# Fitting a nanobody to heat-shock protein 15

An arginine sits in a loop of heat-shock protein 15, lending its positive charge to a site that also offers a valine and three consecutive leucines. Here a nanobody is mutated against that site, one step at a time.

Target sequence: MAEMRIDKWLWAARFFKTRALASKACELGRIESNGQRAKAAREVRVGDMLRVKNEAGDFHVEVLLLSEVRGPAAVAQTLYRETEESQQARLKAAEERKEMMRMGAVTEGRPSKRDRQELKRLRGRIHRF

Starting nanobody: QVQLVESGGGLVQAGDSLRLSCAASGRTSSVAGMGWFRQAPGKERERVASINLDTGYTDYADSVKGRFTISRDNAKRTLYLQMNTLKPEDTAVYYCAALENPRWSYWGQGTQVTVSS

Structure prediction before any mutation:
Amino acid sequence: MAEMRIDKWLWAARFFKTRALASKACELGRIESNGQRAKAAREVRVGDMLRVKNEAGDFHVEVLLLSEVRGPAAVAQTLYRETEESQQARLKAAEERKEMMRMGAVTEGRPSKRDRQELKRLRGRIHRF
Amino acid sequence: QVQLVESGGGLVQAGDSLRLSCAASGRTSSVAGMGWFRQAPGKERERVASINLDTGYTDYADSVKGRFTISRDNAKRTLYLQMNTLKPEDTAVYYCAALENPRWSYWGQGTQVTVSS
Repeated sequence: MAEMRIDKWLWAARFFKTRALASKACELGRIESNGQRAKAAREVRVGDMLRVKNEAGDFHVEVLLLSEVRGPAAVAQTLYRETEESQQARLKAAEERKEMMRMGAVTEGRPSKRDRQELKRLRGRIHRF
Repeated sequence: QVQLVESGGGLVQAGDSLRLSCAASGRTSSVAGMGWFRQAPGKERERVASINLDTGYTDYADSVKGRFTISRDNAKRTLYLQMNTLKPEDTAVYYCAALENPRWSYWGQGTQVTVSS
């Protein structure tokens, strides 16, 4: 079998929508393998511990299986196991975002575009003592 | 819900070959991967080889690359490990395991492989 590149595996595992995006993430230092920054061509092995940063969060995963094919989400999830610590941190961050959005609401209904722009303007004035 | 039974272990000389078999039975529809692990006395269990049952992609530990080959026979629901050019360092109990995401949830009882120098 040919060596499995980490950018291809990341795409197959659905951490990135395209292989080009996975490769760019490696280039930008958003991917670590076994504690080391990983280039796009880095070989991935079963048992590797990866840190993957994407728009959805900061994932710490163990590689369980290799694939050069991008299947549906359920199949992609069989390729890795996210650590418990990683899951908890993402859940906590999601709850914090949800609480901040709830605290930021100024009306009982959906605010209009004008209302949101007015809130931003008021915040700017407060910030500029 | 999955039973795994290994066979084919034994005592051999360095340089010899052995073929291990693992018969799978039960409800295997949720199994995404299979693999061989080994444990030498006083050491932690280590992965030897694995296969993604959806794609056929295989992976090997560095210590066995080029010498060991994992394969399967879907009709017989059997996993194999062909072990060539055996070394005393390969002496261990070899286990077949099945991955039911996200864990290696099913394990056989193991088969002993002993390689004398």

Structures and outcomes alike come from computer prediction, with nothing measured in a lab. Each mutation is compared with the parent sequence, meaning the best design so far. Residues are numbered sequentially along each chain, not by an antibody scheme.

## Step 1

Problem: What does L to E at position 99, in CDR3, do?

Solution: It brings a large predicted loss. L99 rests against the target's L64 and L65, while the mutant cannot be placed reliably. A charged carboxylate is probably a poor partner for two leucines.

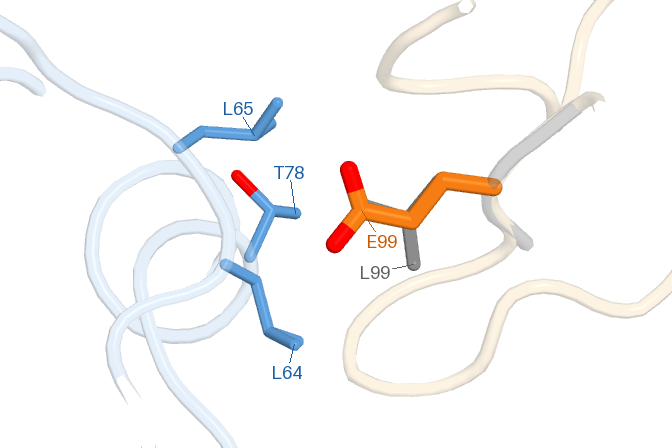
L to E at position 99, with the old side chain gray, the new one orange, and target L64, L65 and T78 blue. Each close-up shows one of several predicted models, with close polar atoms joined by dashes; the discussion ignores those that don't recur across predictions.

## Step 2

Problem: How does A to P at position 32, in CDR1, fare?

Solution: Predicted affinity is higher, and this becomes the parent sequence. Proline keeps alanine's contact with target T78 and also reaches L65. Its ring may supply extra nonpolar surface while stiffening the loop.

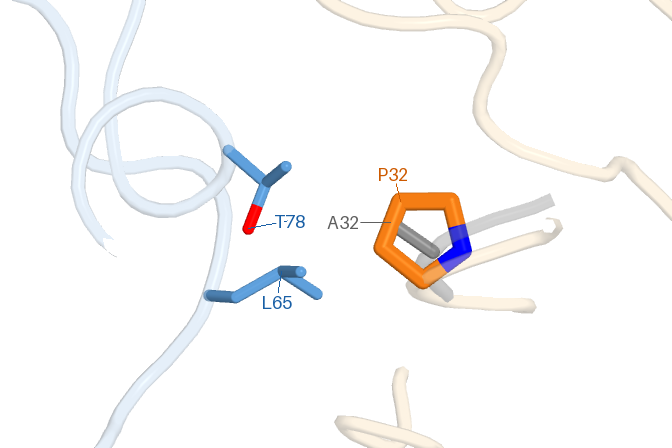
A to P at position 32, with target L65 and T78.

## Step 3

Problem: What follows from D to F at position 59, in CDR2?

Solution: The mutation is predicted to destabilize the complex greatly. D59 nestles against target R45, V46 and L66, forming a salt bridge with R45 and a hydrogen bond to the V46 backbone. Phenylalanine can make neither bond, and no dependable arrangement emerges.

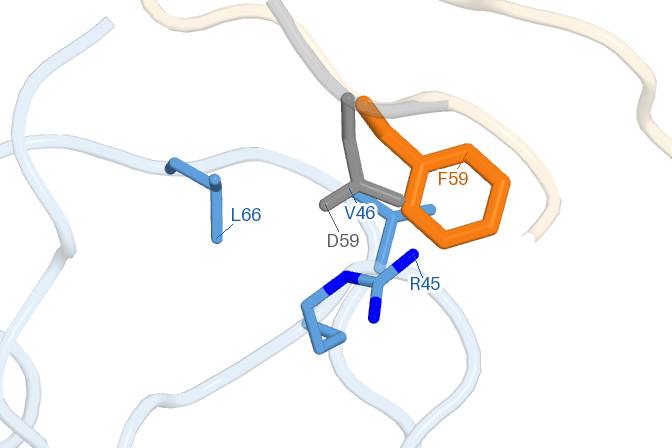
D to F at position 59, with target R45, V46 and L66.

## Step 4

Problem: What about D to E at position 59?

Solution: Predicted affinity is far lower. Glutamate still touches target V46 and L66 but loses both of aspartate's bonds, suggesting that reach matters alongside charge. Other contacts shift too: binder T55 lets go of target L66 and S67, while binder K65 gains a salt bridge with target E43.

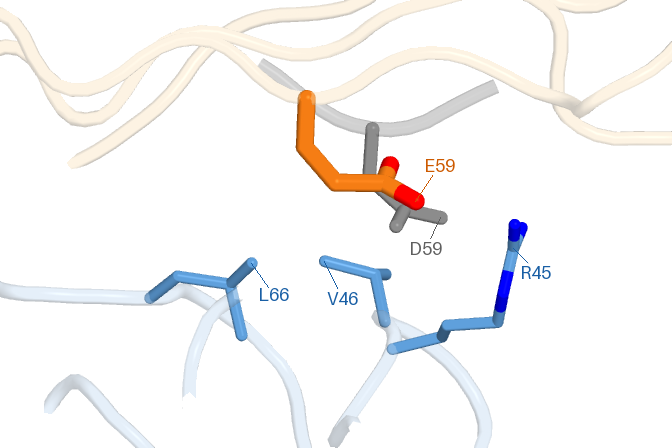
D to E at position 59, with target R45, V46 and L66.

## Step 5

Problem: What is the effect of W to F at position 104, in CDR3?

Solution: The nanobody is predicted to bind more weakly. Tryptophan only grazes target L64, and the smaller ring makes no lasting contact. So faint a contact hardly explains the loss.

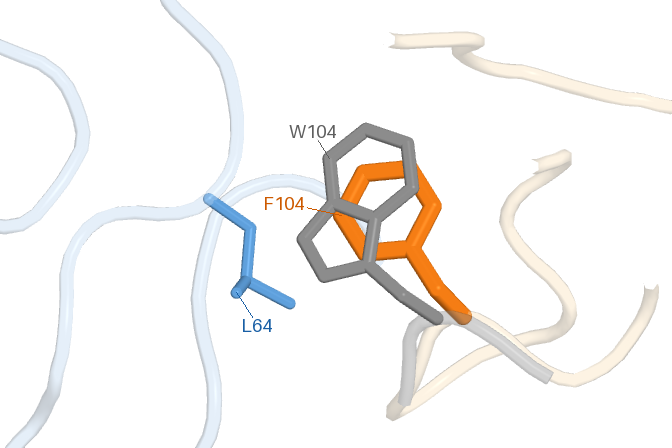
W to F at position 104, with target L64.

## Step 6

Problem: What happens with D to R at position 59?

Solution: The predicted loss is large, and the binding geometry becomes uncertain. The salt-bridge partner of target R45 is replaced by a positive charge, which probably repels it.

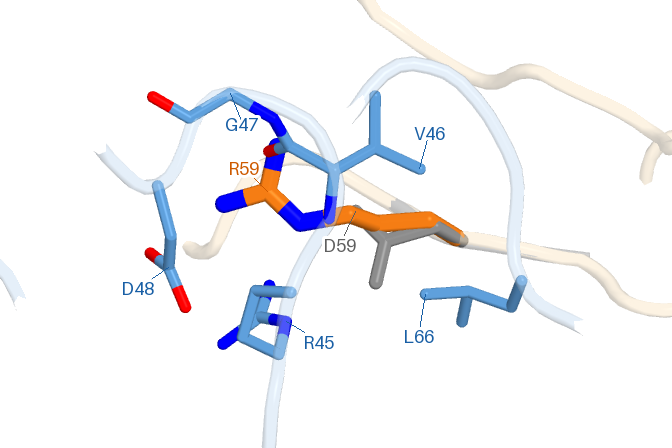
D to R at position 59, with target R45, V46, D48 and L66.

## Step 7

Problem: How does D to G at position 59 compare?

Solution: Predicted affinity is much lower, with no trustworthy placement. Glycine has no side chain to engage target R45 or V46, so excess bulk cannot be the only issue here.

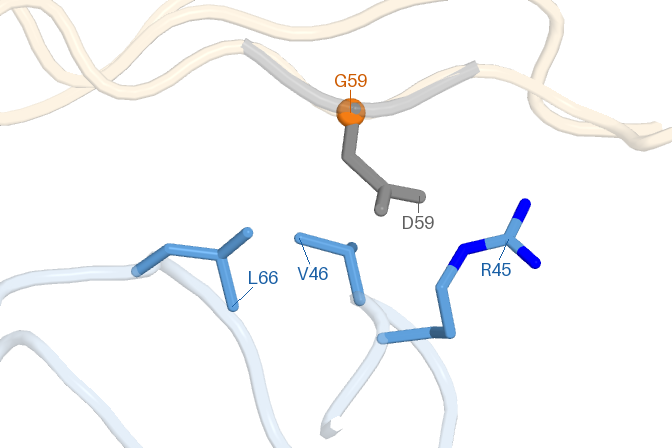
D to G at position 59, with target R45, V46 and L66.

## Step 8

Problem: What does I to T at position 51, in CDR2, do?

Solution: It is predicted to destabilize the complex. Both isoleucine and the smaller, more polar threonine merely brush target L65, so the contacts leave this unexplained.

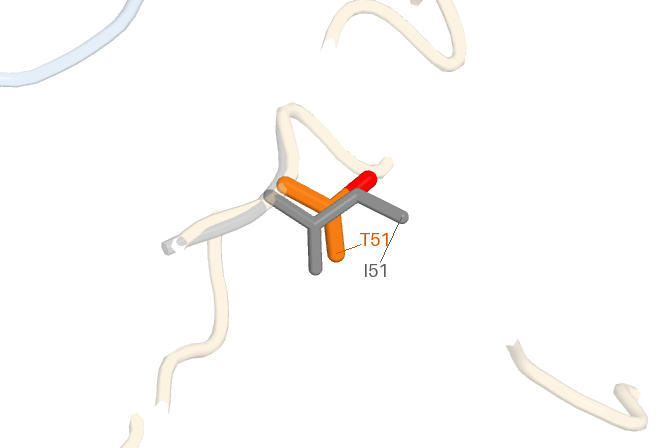
I to T at position 51.

## Step 9

Problem: What comes of D to F at position 54, in CDR2?

Solution: Predicted affinity is essentially unchanged, and the parent sequence keeps D54. Phenylalanine settles against target V75, which aspartate scarcely reaches. An added hydrophobic contact does not guarantee a gain.

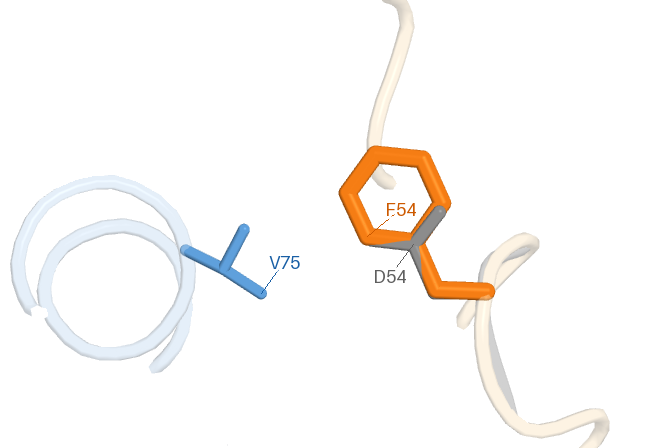
D to F at position 54, with target V75.

## Step 10

Problem: How does W to P at position 104 fare?

Solution: This mutant is predicted to bind far more weakly. The light touch on target L64 disappears, binder L99 leaves target L64 and L65, and binder N101 leaves target T78. New hydrogen bonds from binder E100 and N101 do not compensate. Proline probably reshapes CDR3.

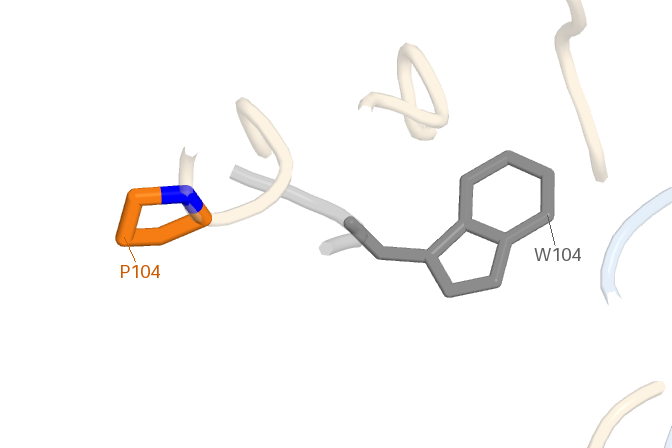
W to P at position 104.

## Step 11

Problem: What follows from T to V at position 55, in CDR2?

Solution: It is predicted to stabilize the complex and joins P32 in the parent sequence. Threonine contacts target S67 and hydrogen-bonds to the L66 backbone. Valine swaps the hydroxyl for a methyl, losing that bond but touching both S67 and V69, so nonpolar packing may be worth more here. Elsewhere, binder K65 gains a salt bridge with target E43, while binder P32 loses target L65 and binder Y57 loses its hydrogen bond to target E68.

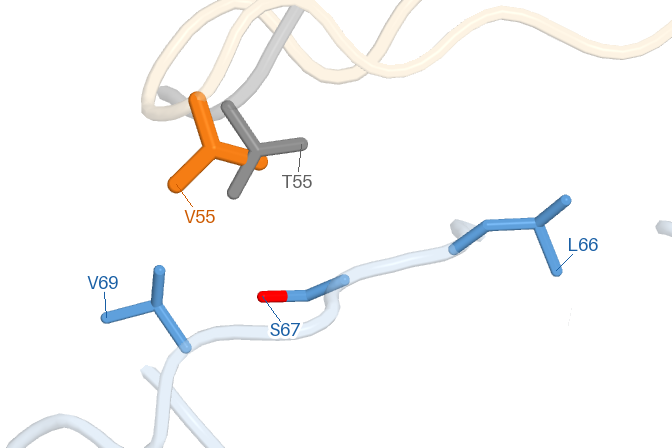
T to V at position 55, with target L66, S67 and V69.

## Step 12

Problem: What about D to L at position 59?

Solution: A large predicted loss follows, without a credible binding arrangement. Leucine branches like aspartate but cannot form its bonds to target R45 and V46. Shape alone seems insufficient.

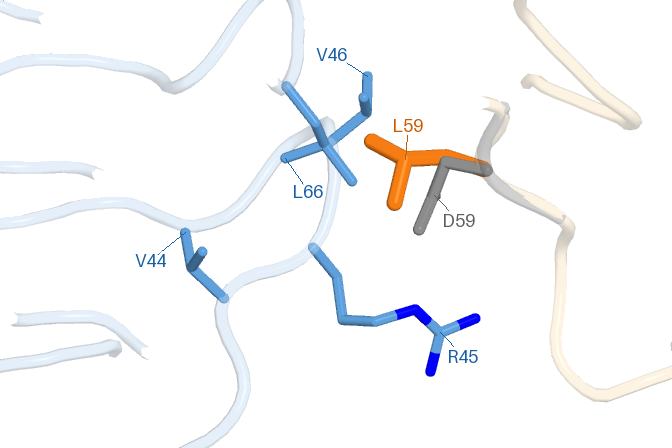
D to L at position 59, with target V44, R45, V46 and L66.

## Step 13

Problem: What happens with P to D at position 102, in CDR3?

Solution: Predicted affinity falls sharply. Proline lies against target R81, so an acid might seem a natural partner, yet the mutant has no reliable placement. Perhaps the carboxylate sits poorly beside the target's backbone.

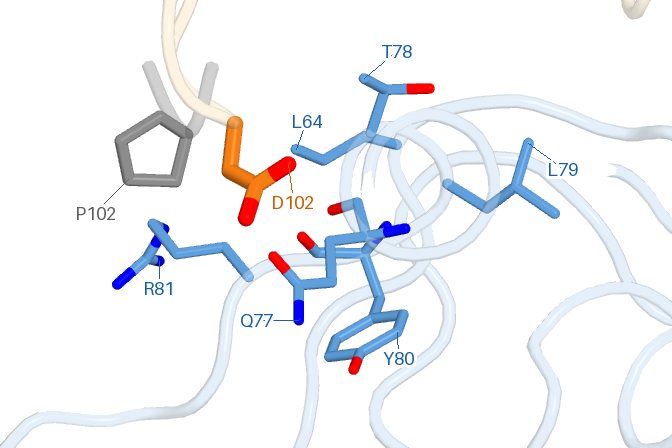
P to D at position 102, with target L64 and Q77 through R81.

## Step 14

Problem: What is the effect of Y to R at position 57, in CDR2?

Solution: It is predicted to destabilize the complex severely, leaving its geometry uncertain. Tyrosine lies across target M4, L66 and E68 and hydrogen-bonds to the A2 backbone. Arginine could in principle pair with E68, but apparently cannot replace the ring's packing.

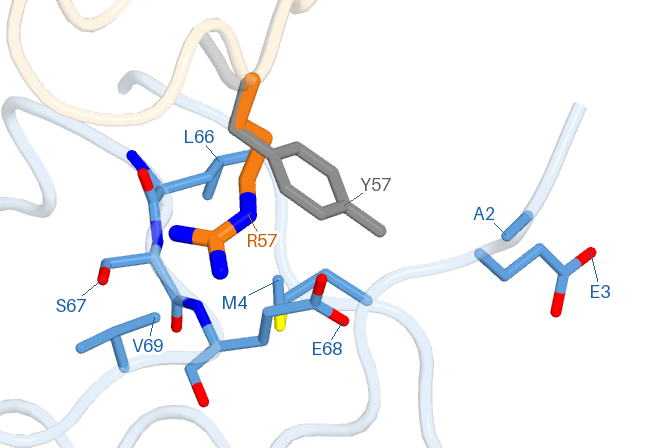
Y to R at position 57, with target A2, M4, L66 and E68.

## Step 15

Problem: How does L to G at position 99 compare?

Solution: The nanobody is predicted to bind much more weakly and finds no convincing fit. Glycine removes the side chain covering target L64 and L65. Together with the glutamate result, this suggests that the hydrophobic contact itself matters.

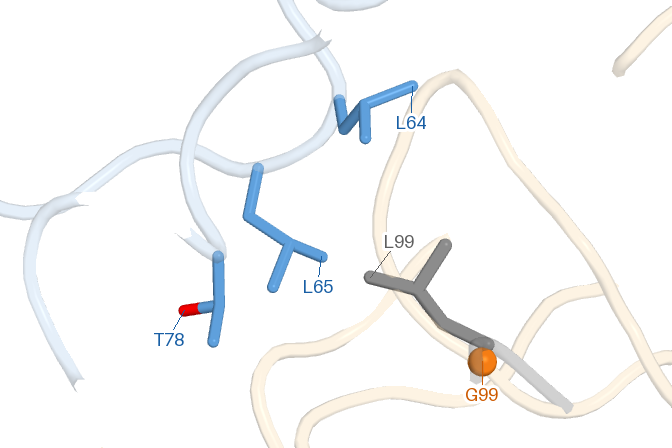
L to G at position 99, with target L64, L65 and T78.

## Step 16

Problem: What comes of N to M at position 52, in CDR2?

Solution: The predicted loss is large. Asparagine touches target L65 and hydrogen-bonds to the L66 backbone, while the mutant's placement is unresolved. Methionine is longer and lacks the amide, which likely outweighs its suitability for nearby leucines.

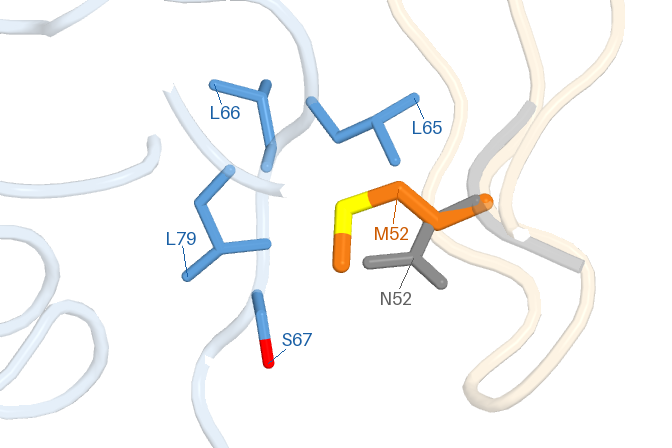
N to M at position 52, with target L65, L66, S67 and L79.

## Step 17

Problem: What does P to G at position 102 do?

Solution: It gives a predicted gain and enters the parent sequence. Where proline presses on target R81, glycine only skims R81 and L64. Binder Y57 picks up target S67, and binder K65 loses its salt bridge with target E43. These contacts offer no clear explanation, though glycine may let the loop relax without adding aspartate's charge.

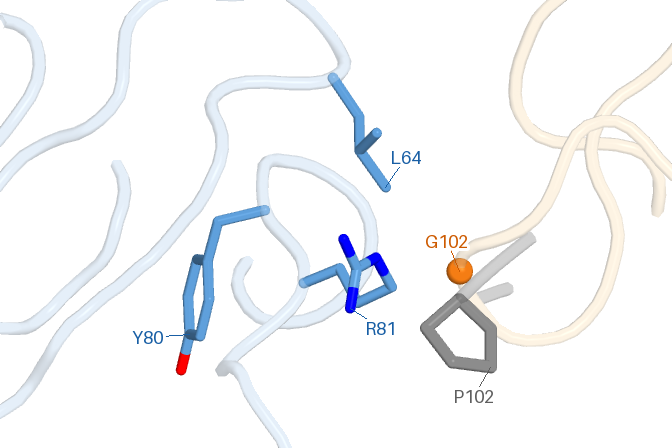
P to G at position 102, with target L64, Y80 and R81.

## Step 18

Problem: How does D to S at position 54 fare?

Solution: Predicted affinity stays about level, so D54 remains. Serine loses the faint contact with target V75, which appears to matter little.

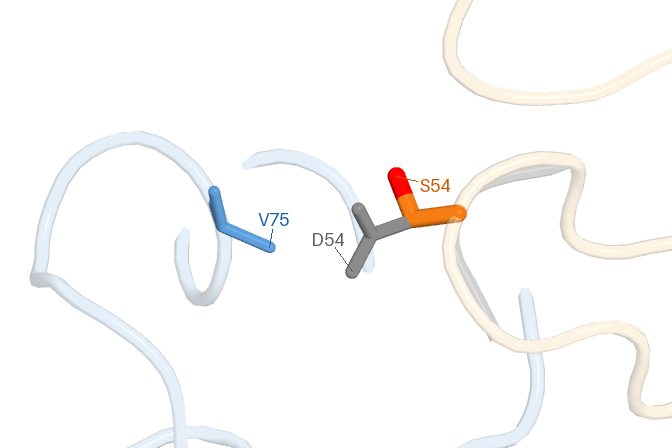
D to S at position 54, with target V75.

## What this target wants

The best design carries A to P at position 32, T to V at position 55 and P to G at position 102. It is predicted to bind far more tightly than the starting nanobody, with a confidently modelled interface.

Final sequence: QVQLVESGGGLVQAGDSLRLSCAASGRTSSVPGMGWFRQAPGKERERVASINLDVGYTDYADSVKGRFTISRDNAKRTLYLQMNTLKPEDTAVYYCAALENGRWSYWGQGTQVTVSS

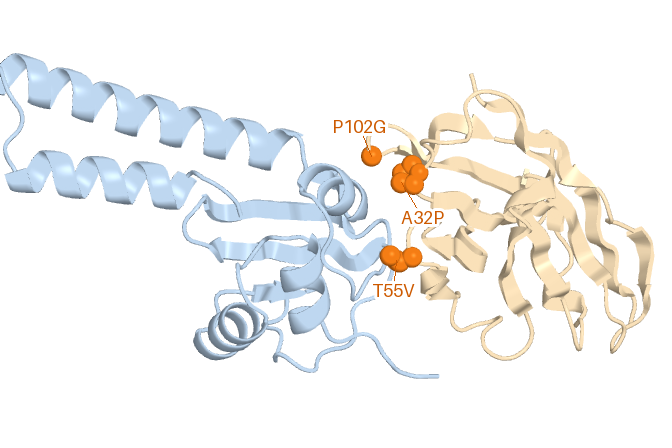
The final complex, with the target pale blue, the binder pale orange and the mutated side chains as orange spheres.

The predictions favor a short acid at binder position 59, where aspartate engages target R45 and the V46 backbone. They also favor hydrophobic L99 against target L64 and L65, aromatic Y57 across target M4 and L66, and the N52 amide at the target's L66 backbone. Binder D62 and R103 form salt bridges with target R45 and E84 respectively, though neither is tested by mutation.

Around this core, the predictions prefer compact nonpolar residues at binder positions 32 and 55 and glycine at 102, while position 54 tolerates both replacements tried. They argue against exchanging D59 even for glutamate, introducing the charges tried at 57, 99 and 102, and shrinking I51 or W104, however little those two appear to touch the target.